Mutations in a minibinder against a bacterial DUF3825 domain-containing protein

The target is a bacterial DUF3825 domain-containing protein, with the sequence: MITREEMLGALGTSATAQVVERFRGLAFIAPELLQRLADQALTEEWGRSNFALEKYLAVHIPWAIEQGAFSTSEDQIFFSAGHLQTRYGTPLYLVFERNDGPFDQLLYCKYAGTNPSAPNFPSPPEIPAVPEINKGSEIVMLHDHILGDNADRVPFLRDTPPVAQMCAISGAIQWSLNSNLEISYYYFGTMSFLAPLYLQSRENITEAPDLIAPVQVNRDNLVVRTVLTPHMPYANARVAVERHDKLPAWMLSAWNAHSTELSDTQVENPEQAQ

The starting minibinder has the sequence: MLSKEEQNEIRREIIKELGDLIAEIKKEYEKTGIGDDFAKELYEITKYEIMAIMYKLYEEIKAN

Modelled complex:
């Protein structure tokens, strides 16, 4: 019988934000099973090789393990596939089996679908609560990274003095949070927030922001280490919601445009198969 | 006209050889690629695809 403690022990021990690497210490999910899951789920863009789906599962399955949101029978373990459902609203499930072969992982995925042969159908894991934001807190910004390493992300500020650039970004963060525009997301093993930054116009918040700031919430301050373009945080924001259509439309549009661009540049050349 | 058991022995031998291949690729990565992000990503992708083949053969053994 596979136990909660055994599974937690098999997860990778990385303290970094590499959640997929951590999950691959526990279990193997074949690319064709990820695709089978994606094909059954409500249609959404999961990116190249379904990497956003793999990341989603690499967070939700450990949450399910921690919460006891699974069932067992013999050497099989049953999970909800996060909060994924078919286009008919039917829950999706994953079945893992103990690995008796010459492999490094404790488990491998055997089934992805609506009809597991389970003794009990497990509930999806609860998405952890986001930290409470004190919106009056001091904002600490890592200006060398934001203005130096990421300068190409703010070309319209390029000729503005660095202090003025910092003030513009800080003010946009404060305005975003005061306007309740923050978006929950998951990063480095914790729930946190994104602040969409409107640096040029604030007339229409349904349009894409110029940048997005990930905000680390501390007791006495808020820390912003970087700024992102609108598509960059998608996979981590997707993890934090039950359904993709709970994300802002501009984020979905930026993600879909980015993924379409990758598909076009990823065009497989038939001559390579010769 | 291989028997089911003869078929499964071939599958087991292929799994073993693929495992040996992963070990050889790991040695090459450790020899020249540690600290390089491209080399690490290539090693991880290659390893993962080989493992997918091994697991597929393993499932065929269990089903045969």
């Amino acid at each position: 019988m596979i136990t909660r403690e055994e599974m937690l022990g098999a997860l990778g021990t990385s303290a970094t934000a590499q959640v997929v690497e951590r999950f691959r210490g526990l279990a193997f999910i074949a690319p064709e099973l990820l695709q089978r899951l994606a094909d059954q789920a409500l249609t959404e863009e999961w990116g190249r090789s379904n990497f956003a789906l793999e990341k989603y599962l690499a967070v939700h399955i450990p949450w399910a393990i921690e919460q006891g949101a699974f069932s067992t029978s013999e050497d099989q373990i049953f999970f909800s596939a996060g909060h994924l459902q078919t286009r008919y609203g039917t829950p999706l499930y994953l079945v893992f089996e103990r690995n008796d072969g010459p492999f490094d992982q404790l488990l491998y995925c055997k089934y992805a679908g609506t009809n597991p042969s389970a003794p009990n159908f497990p509930s999806p894991p609860e998405i952890p609560a986001v930290p409470e934001i004190n919106k009056g807190s001091e904002i600490v910004m890592l200006h060398d990274h934001i203005l130096g390493d990421n300068a190409d992300r703010v070309p319209f500020l390029r000729d503005t003095p660095p202090v003025a650039q910092m003030c513009a970004i800080s003010g946009a963060i404060q305005w975003s949070l005061n306007s309740n525009l923050e978006i929950s997301y998951y990063y480095f093993g914790t729930m946190s927030f994104l602040a969409p930054l409107y640096l040029q116009s604030r007339e229409n918040i349904t349009e894409a922001p110029d940048l997005i700031a990930p905000v680390q919430v501390n007791r006495d301050n808020l820390v912003v280490r970087t700024v992102l373009t609108p598509h960059m945080p998608y996979a981590n924001a997707r993890v934090a919601v039950e359904r993709h259509d709970k994300l802002p439309a501009w984020m979905l549009s930026a993600w879909n445009a980015h993924s379409t661009e990758l598909s076009d540049t990823q065009v497989e050349n038939p001559e390579q198969a010769q | 006209m291989l028997s089911k058991e003869e078929q499964n022995e071939i599958r087991r031998e292929i799994i073993k050889e693929l495992g040996d291949l992963i070990a050889e690729i790991k040695k090459e990565y450790e020899k020249t690629g540690i600290g390089d992000d491209f080399a690490k990503e290539l090693y991880e992708i290659t390893k993962y695809e080989i493992m997918a083949i091994m697991y597929k053969l393993y499932e065929e053994i269990k089903a045969n």

All structures and changes in binding described here are computed predictions, not measurements.

Once arginine in place of Tyr55 and tryptophan in place of Glu59 are introduced, the binder's predicted interaction with the target weakens. In the starting design, Tyr55 lies against target Phe28, Phe103 and Tyr108 and hydrogen-bonds to Asn99 and Gln105, while binder Glu59 hydrogen-bonds to target Tyr108. The variant cannot be placed reliably, and neither mutation can be singled out.

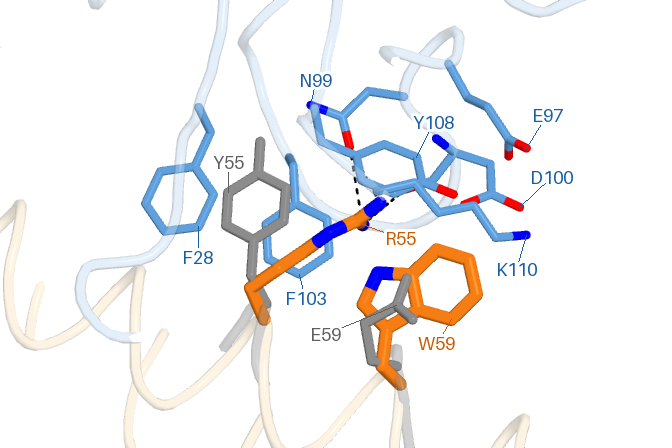
Arginine in place of Tyr55 and tryptophan in place of Glu59, with old side chains gray, new ones orange and target residues, including Phe28, Phe103 and Tyr108, blue. In every panel, a dashed line is a polar contact in that particular model; the text goes by what most predictions agree on, which may be fewer bonds.

For predicted binding, phenylalanine in place of Tyr48 with tryptophan in place of Tyr58 is beneficial. Phe48 gives up a hydrogen bond to the target's Ile29 backbone but adds contact with Leu34, Ser49 and Glu54 as the binder shifts. Trp58 leaves target Phe103 and Tyr108 to lie along the Asp100 to Pro102 loop, bonding to the backbone of Asp100 instead of Gly101. Its broader ring may suit that loop. Both mutations are carried forward.

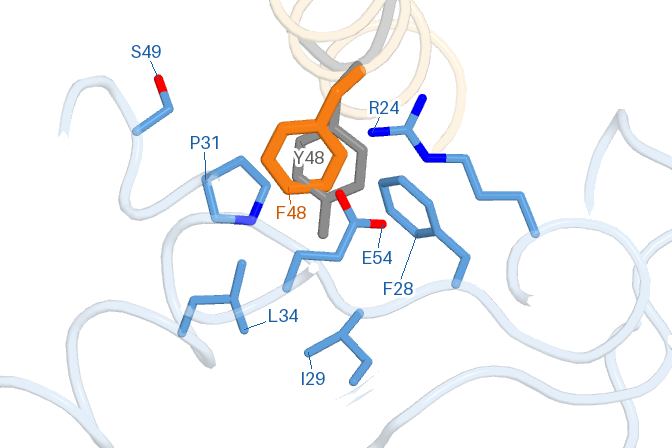
Phenylalanine in place of Tyr48 near target Phe28, Ile29 and Pro31, with the old binder overlaid on the new pose.

In this binder, arginine in place of Lys62 does not appreciably alter predicted binding. Lysine forms a salt bridge with target Asp100, which arginine only grazes, suggesting that the bridge contributes little. Lys62 stays.

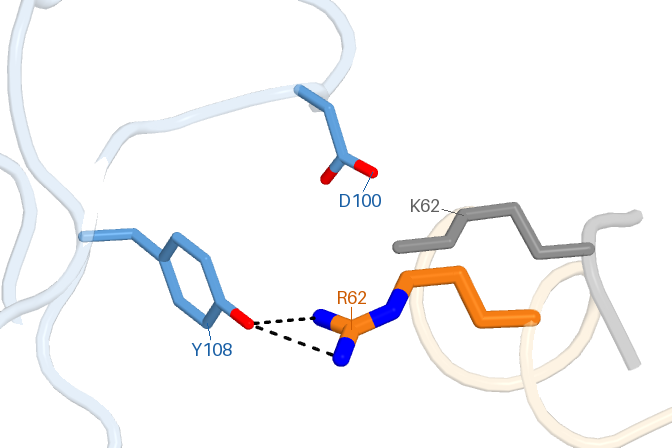
Arginine in place of Lys62, with target Asp100 and Tyr108.

Compared with the best design so far, valine in place of Leu42 with phenylalanine in place of Ile45 is predicted to reduce affinity. Leu42 touches target Thr265, and Ile45 sits against target Arg48, Phe51 and Leu262. Neither replacement holds a lasting contact, and the binder shifts. Valine may be too short or phenylalanine too bulky, but this step cannot distinguish the two.

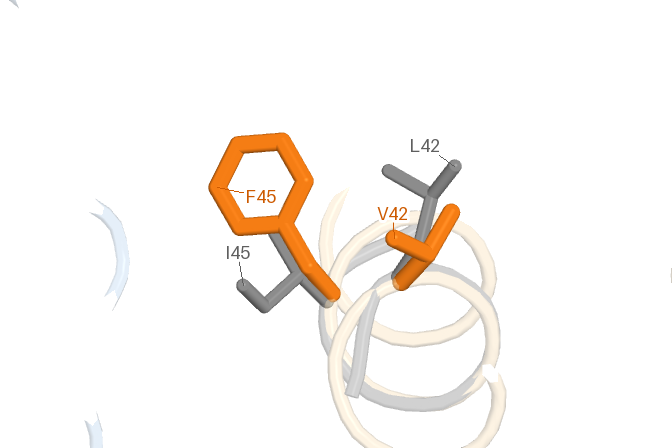
Valine in place of Leu42 and phenylalanine in place of Ile45, with the old binder overlaid on the new pose.

Once histidine in place of Glu41 and phenylalanine in place of Tyr55 are introduced, the modelled interaction weakens sharply. Glu41 rests against target Phe51 and Leu262 and hydrogen-bonds to His258. The mutations remove both its negative charge and the Tyr55 hydroxyl, which can bond to target Asn99 and Gln105. Either loss could matter, and the variant's position is too uncertain to show its contacts.

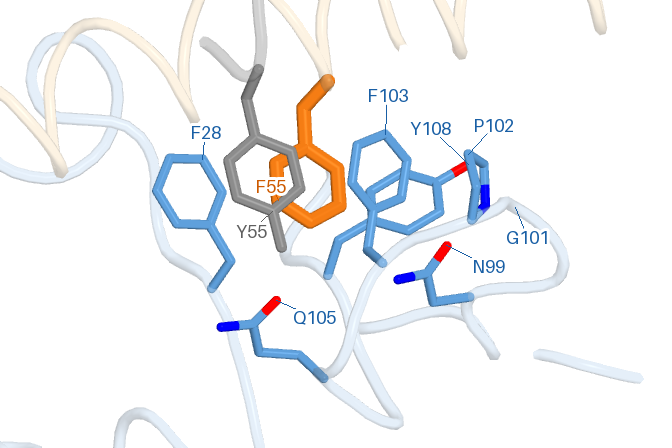
Phenylalanine in place of Tyr55, with target Phe28, Asn99, Phe103 and Gln105.

For predicted binding, methionine in place of Tyr55 alone is detrimental. Again, no dependable placement emerges. A flexible, nonpolar chain is probably a poor substitute for a flat ring with a polar edge among the target's Phe28, Asn99, Phe103 and Tyr108.

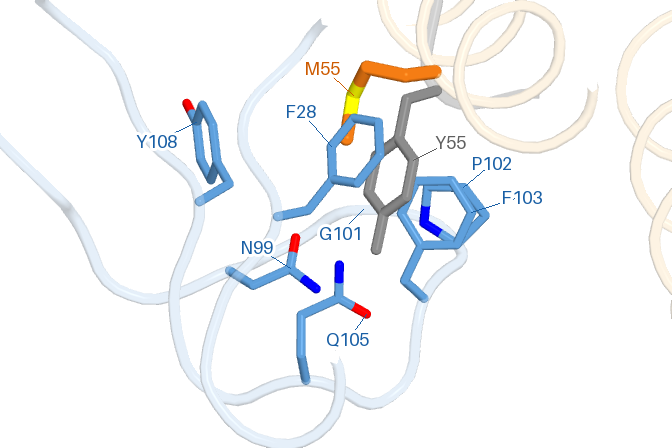
Methionine in place of Tyr55, with target Phe28, Asn99, Phe103 and Tyr108.

In this binder, glutamine in place of Phe38 with lysine in place of Ala52 leaves computed binding about the same. Gln38 loses the ring's contacts with target Glu261 and Leu262, whereas Lys52 reaches target Phe28 as well as Pro31. The binder shifts, and gains may offset losses. Neither mutation is kept.

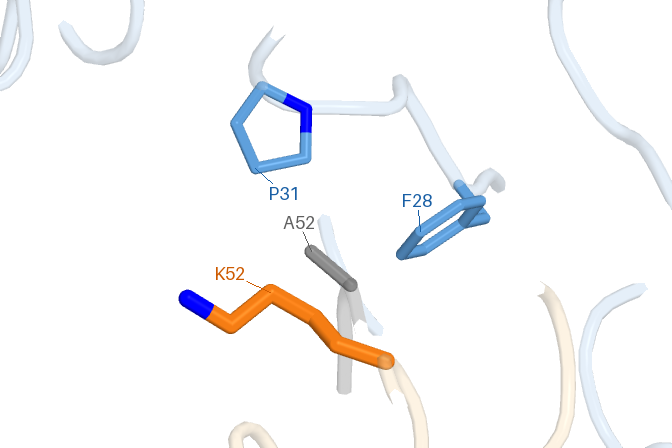
Lysine in place of Ala52, with target Phe28 and Pro31.

Aspartate in place of Glu41, compared with the best design so far, is predicted to enhance affinity greatly. Asp41 keeps the hydrogen bond to target His258 and the contacts with Phe51 and Leu262, and adds a salt bridge to Lys55. Nearby, binder Asp37 trades a salt bridge with target Arg153 for a hydrogen bond to His231. The shorter side chain at position 41 appears to place the same charge more favorably, and it is carried forward.

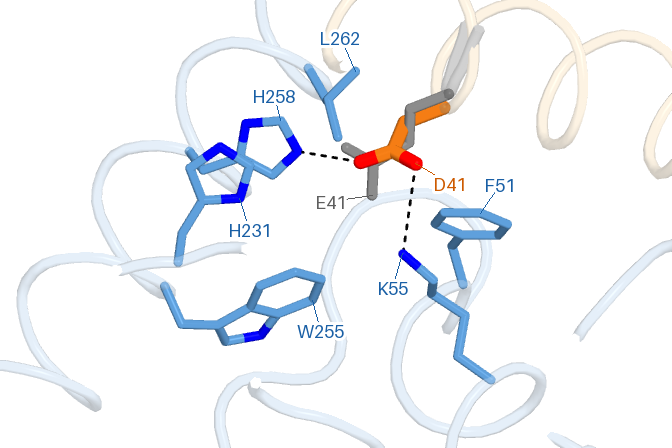
Aspartate in place of Glu41, with target Phe51, Lys55, His258 and Leu262.

Once tryptophan is introduced in place of Phe48, the predicted interaction weakens. Trp48 retains contact with target Phe28, Pro31, Leu34 and Ser49, adds Arg24 and Glu54, and hydrogen-bonds to the Ile29 backbone. These gains do not explain the result.

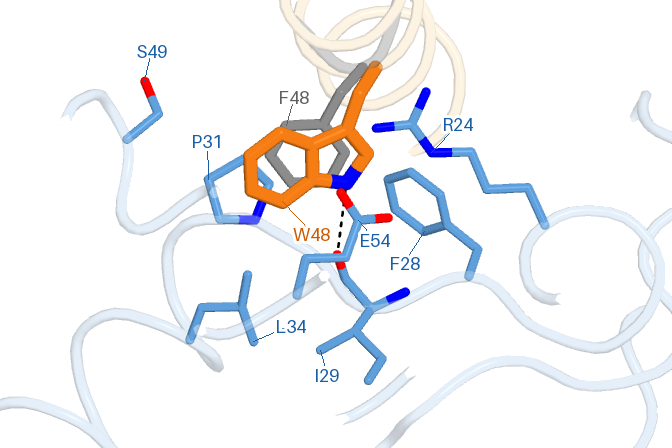
Tryptophan in place of Phe48, with target Arg24, Phe28, Ile29 and Pro31.

For modelled binding, glutamine in place of Ile14 with tyrosine in place of Phe48 is beneficial. Position 14, in the binder's first helix, makes no stable target contact with either side chain. Tyr48 keeps the ring's packing, adds target Glu54 and restores the hydrogen bond to the Ile29 backbone. The hydroxyl is a plausible contributor, although this step does not isolate it. Both mutations are kept.

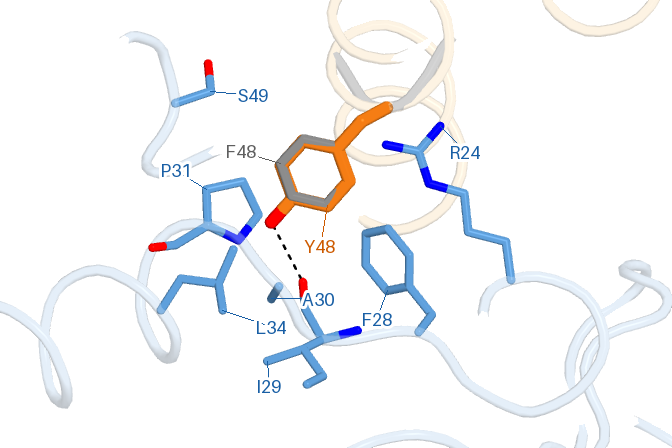
Tyrosine in place of Phe48, with target Phe28, Ile29, Pro31 and Leu34.

In this binder, isoleucine in place of Phe38 with phenylalanine in place of Tyr48 reduces predicted binding. Ile38 still touches target Glu261 and Leu262, while Phe48 keeps its neighbors but cannot hydrogen-bond to target Ile29. This again fits a useful role for the hydroxyl, though the mutation at position 38 may share the cost.

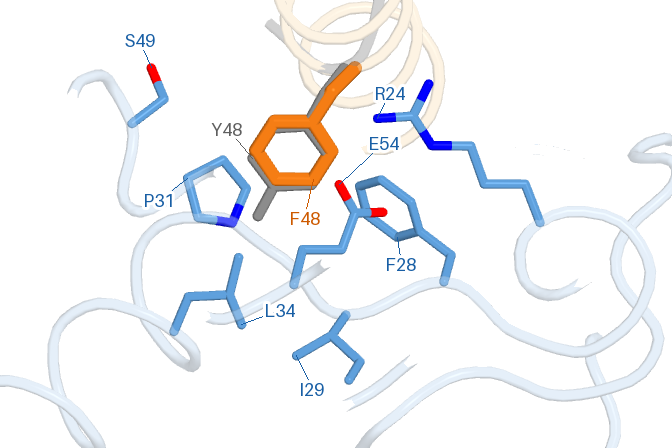
Phenylalanine in place of Tyr48, with target Phe28, Ile29, Pro31 and Glu54.

Lysine in place of Ile50, compared with the best design so far, is predicted to reduce affinity. Neither residue engages the target consistently, so the effect is probably indirect, perhaps through the binder's own packing. Elsewhere, binder Thr46 loses contact with target Val267 and binder Glu44 gains a salt bridge to target Arg24, a mixed picture that gives no clear cause.

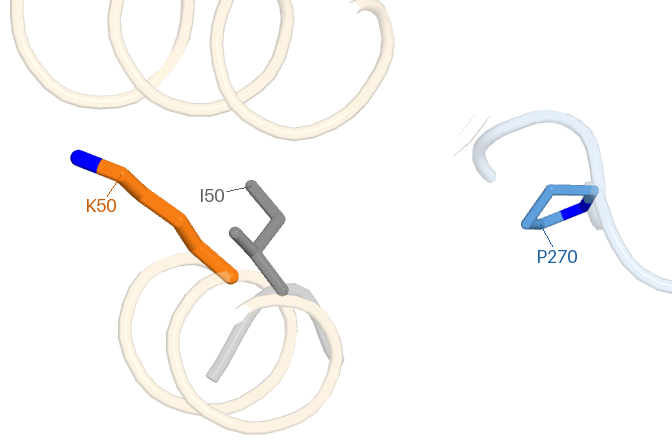
Lysine in place of Ile50, with target Pro270.

Once glycine in place of Met54 and methionine in place of Tyr55 are introduced, the computed interaction weakens. Gly54 scarcely reaches target Phe103, against which Met54 rests, and glycine also tends to destabilize helices. Met55 stays among the target's aromatic rings but lacks the hydrogen bonds to Asn99 and Gln105. The binder shifts, and either mutation may contribute.

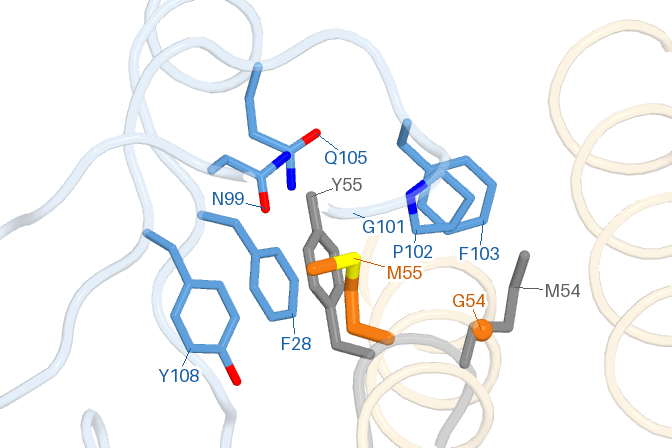
Glycine in place of Met54 and methionine in place of Tyr55, with target Phe28, Phe103 and Tyr108.

For predicted binding, histidine in place of Tyr55 is roughly neutral. His55 keeps contact with target Phe28 and Phe103 but loses Tyr108 and the hydrogen bonds to Asn99 and Gln105. Those bonds therefore seem dispensable when a polar aromatic ring remains, a feature methionine lacks. Tyr55 is retained.

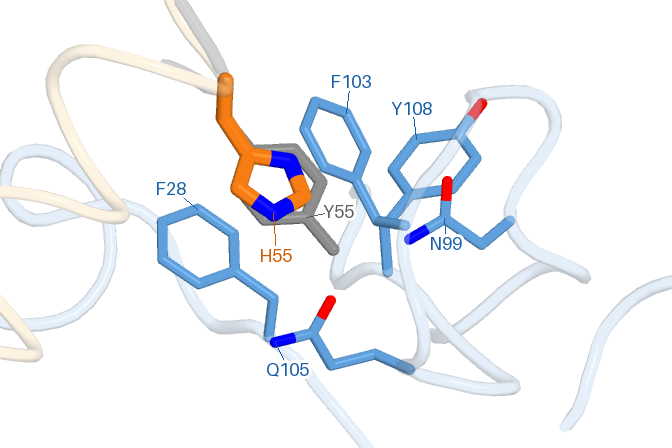
Histidine in place of Tyr55, with target Phe28, Asn99, Phe103 and Gln105.

In this binder, histidine in place of Asp37 is expected to leave binding essentially unchanged. His37 still lies against target Met232 but loses the hydrogen bond to His231, which suggests that neither the bond nor the negative charge is essential. Asp37 stays.

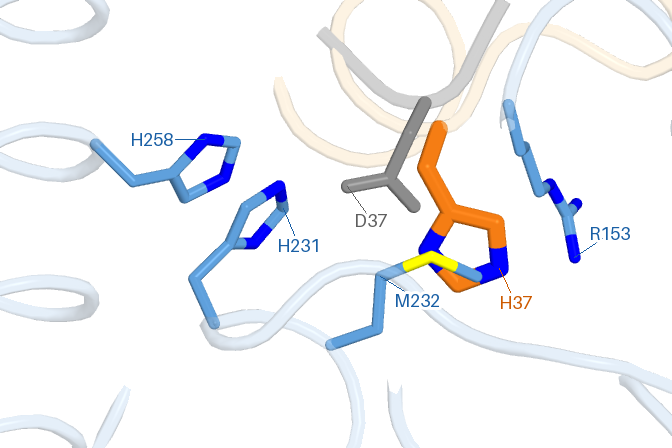
Histidine in place of Asp37, with target His231 and Met232.

The best design overall carries glutamine in place of Ile14, aspartate in place of Glu41 and tryptophan in place of Tyr58, and is predicted to bind far better than the start. Its sequence is: MLSKEEQNEIRREQIKELGDLIAEIKKEYEKTGIGDDFAKDLYEITKYEIMAIMYKLWEEIKAN

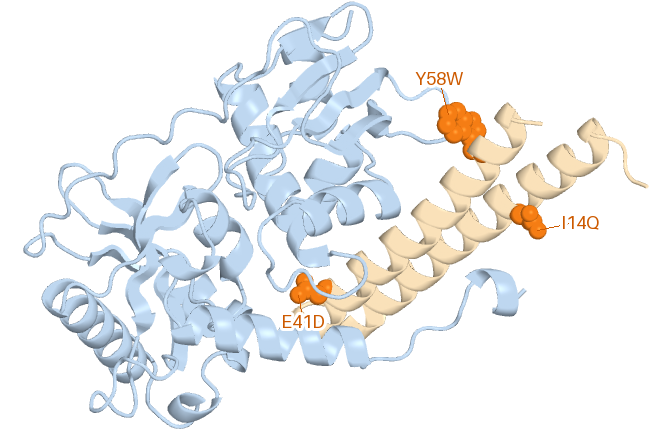
The final complex, with the target pale blue, the binder pale orange and side chains that differ from the start as orange spheres.

The predictions favor a binder that meets this target along its second helix. The clearest preference is for a short acidic side chain at binder position 41, within reach of target Lys55 and His258. Aromatic residues carry much of the remaining interface: tyrosine at 48 bonded to the target's Ile29 backbone, tyrosine or histidine at 55 against target Phe28 and Phe103, and tryptophan at 58 along the target's Asp100 to Pro102 loop. Support for Tyr48 and Trp58 comes from paired mutations, as does the case for keeping the binder's hydrophobic Leu42, Ile45 and Met54. Binder positions 37 and 62 tolerate the replacements tried. The predictions disfavor tryptophan at 48, methionine at 55 and lysine at 50, even though position 50 makes no lasting contact with the target.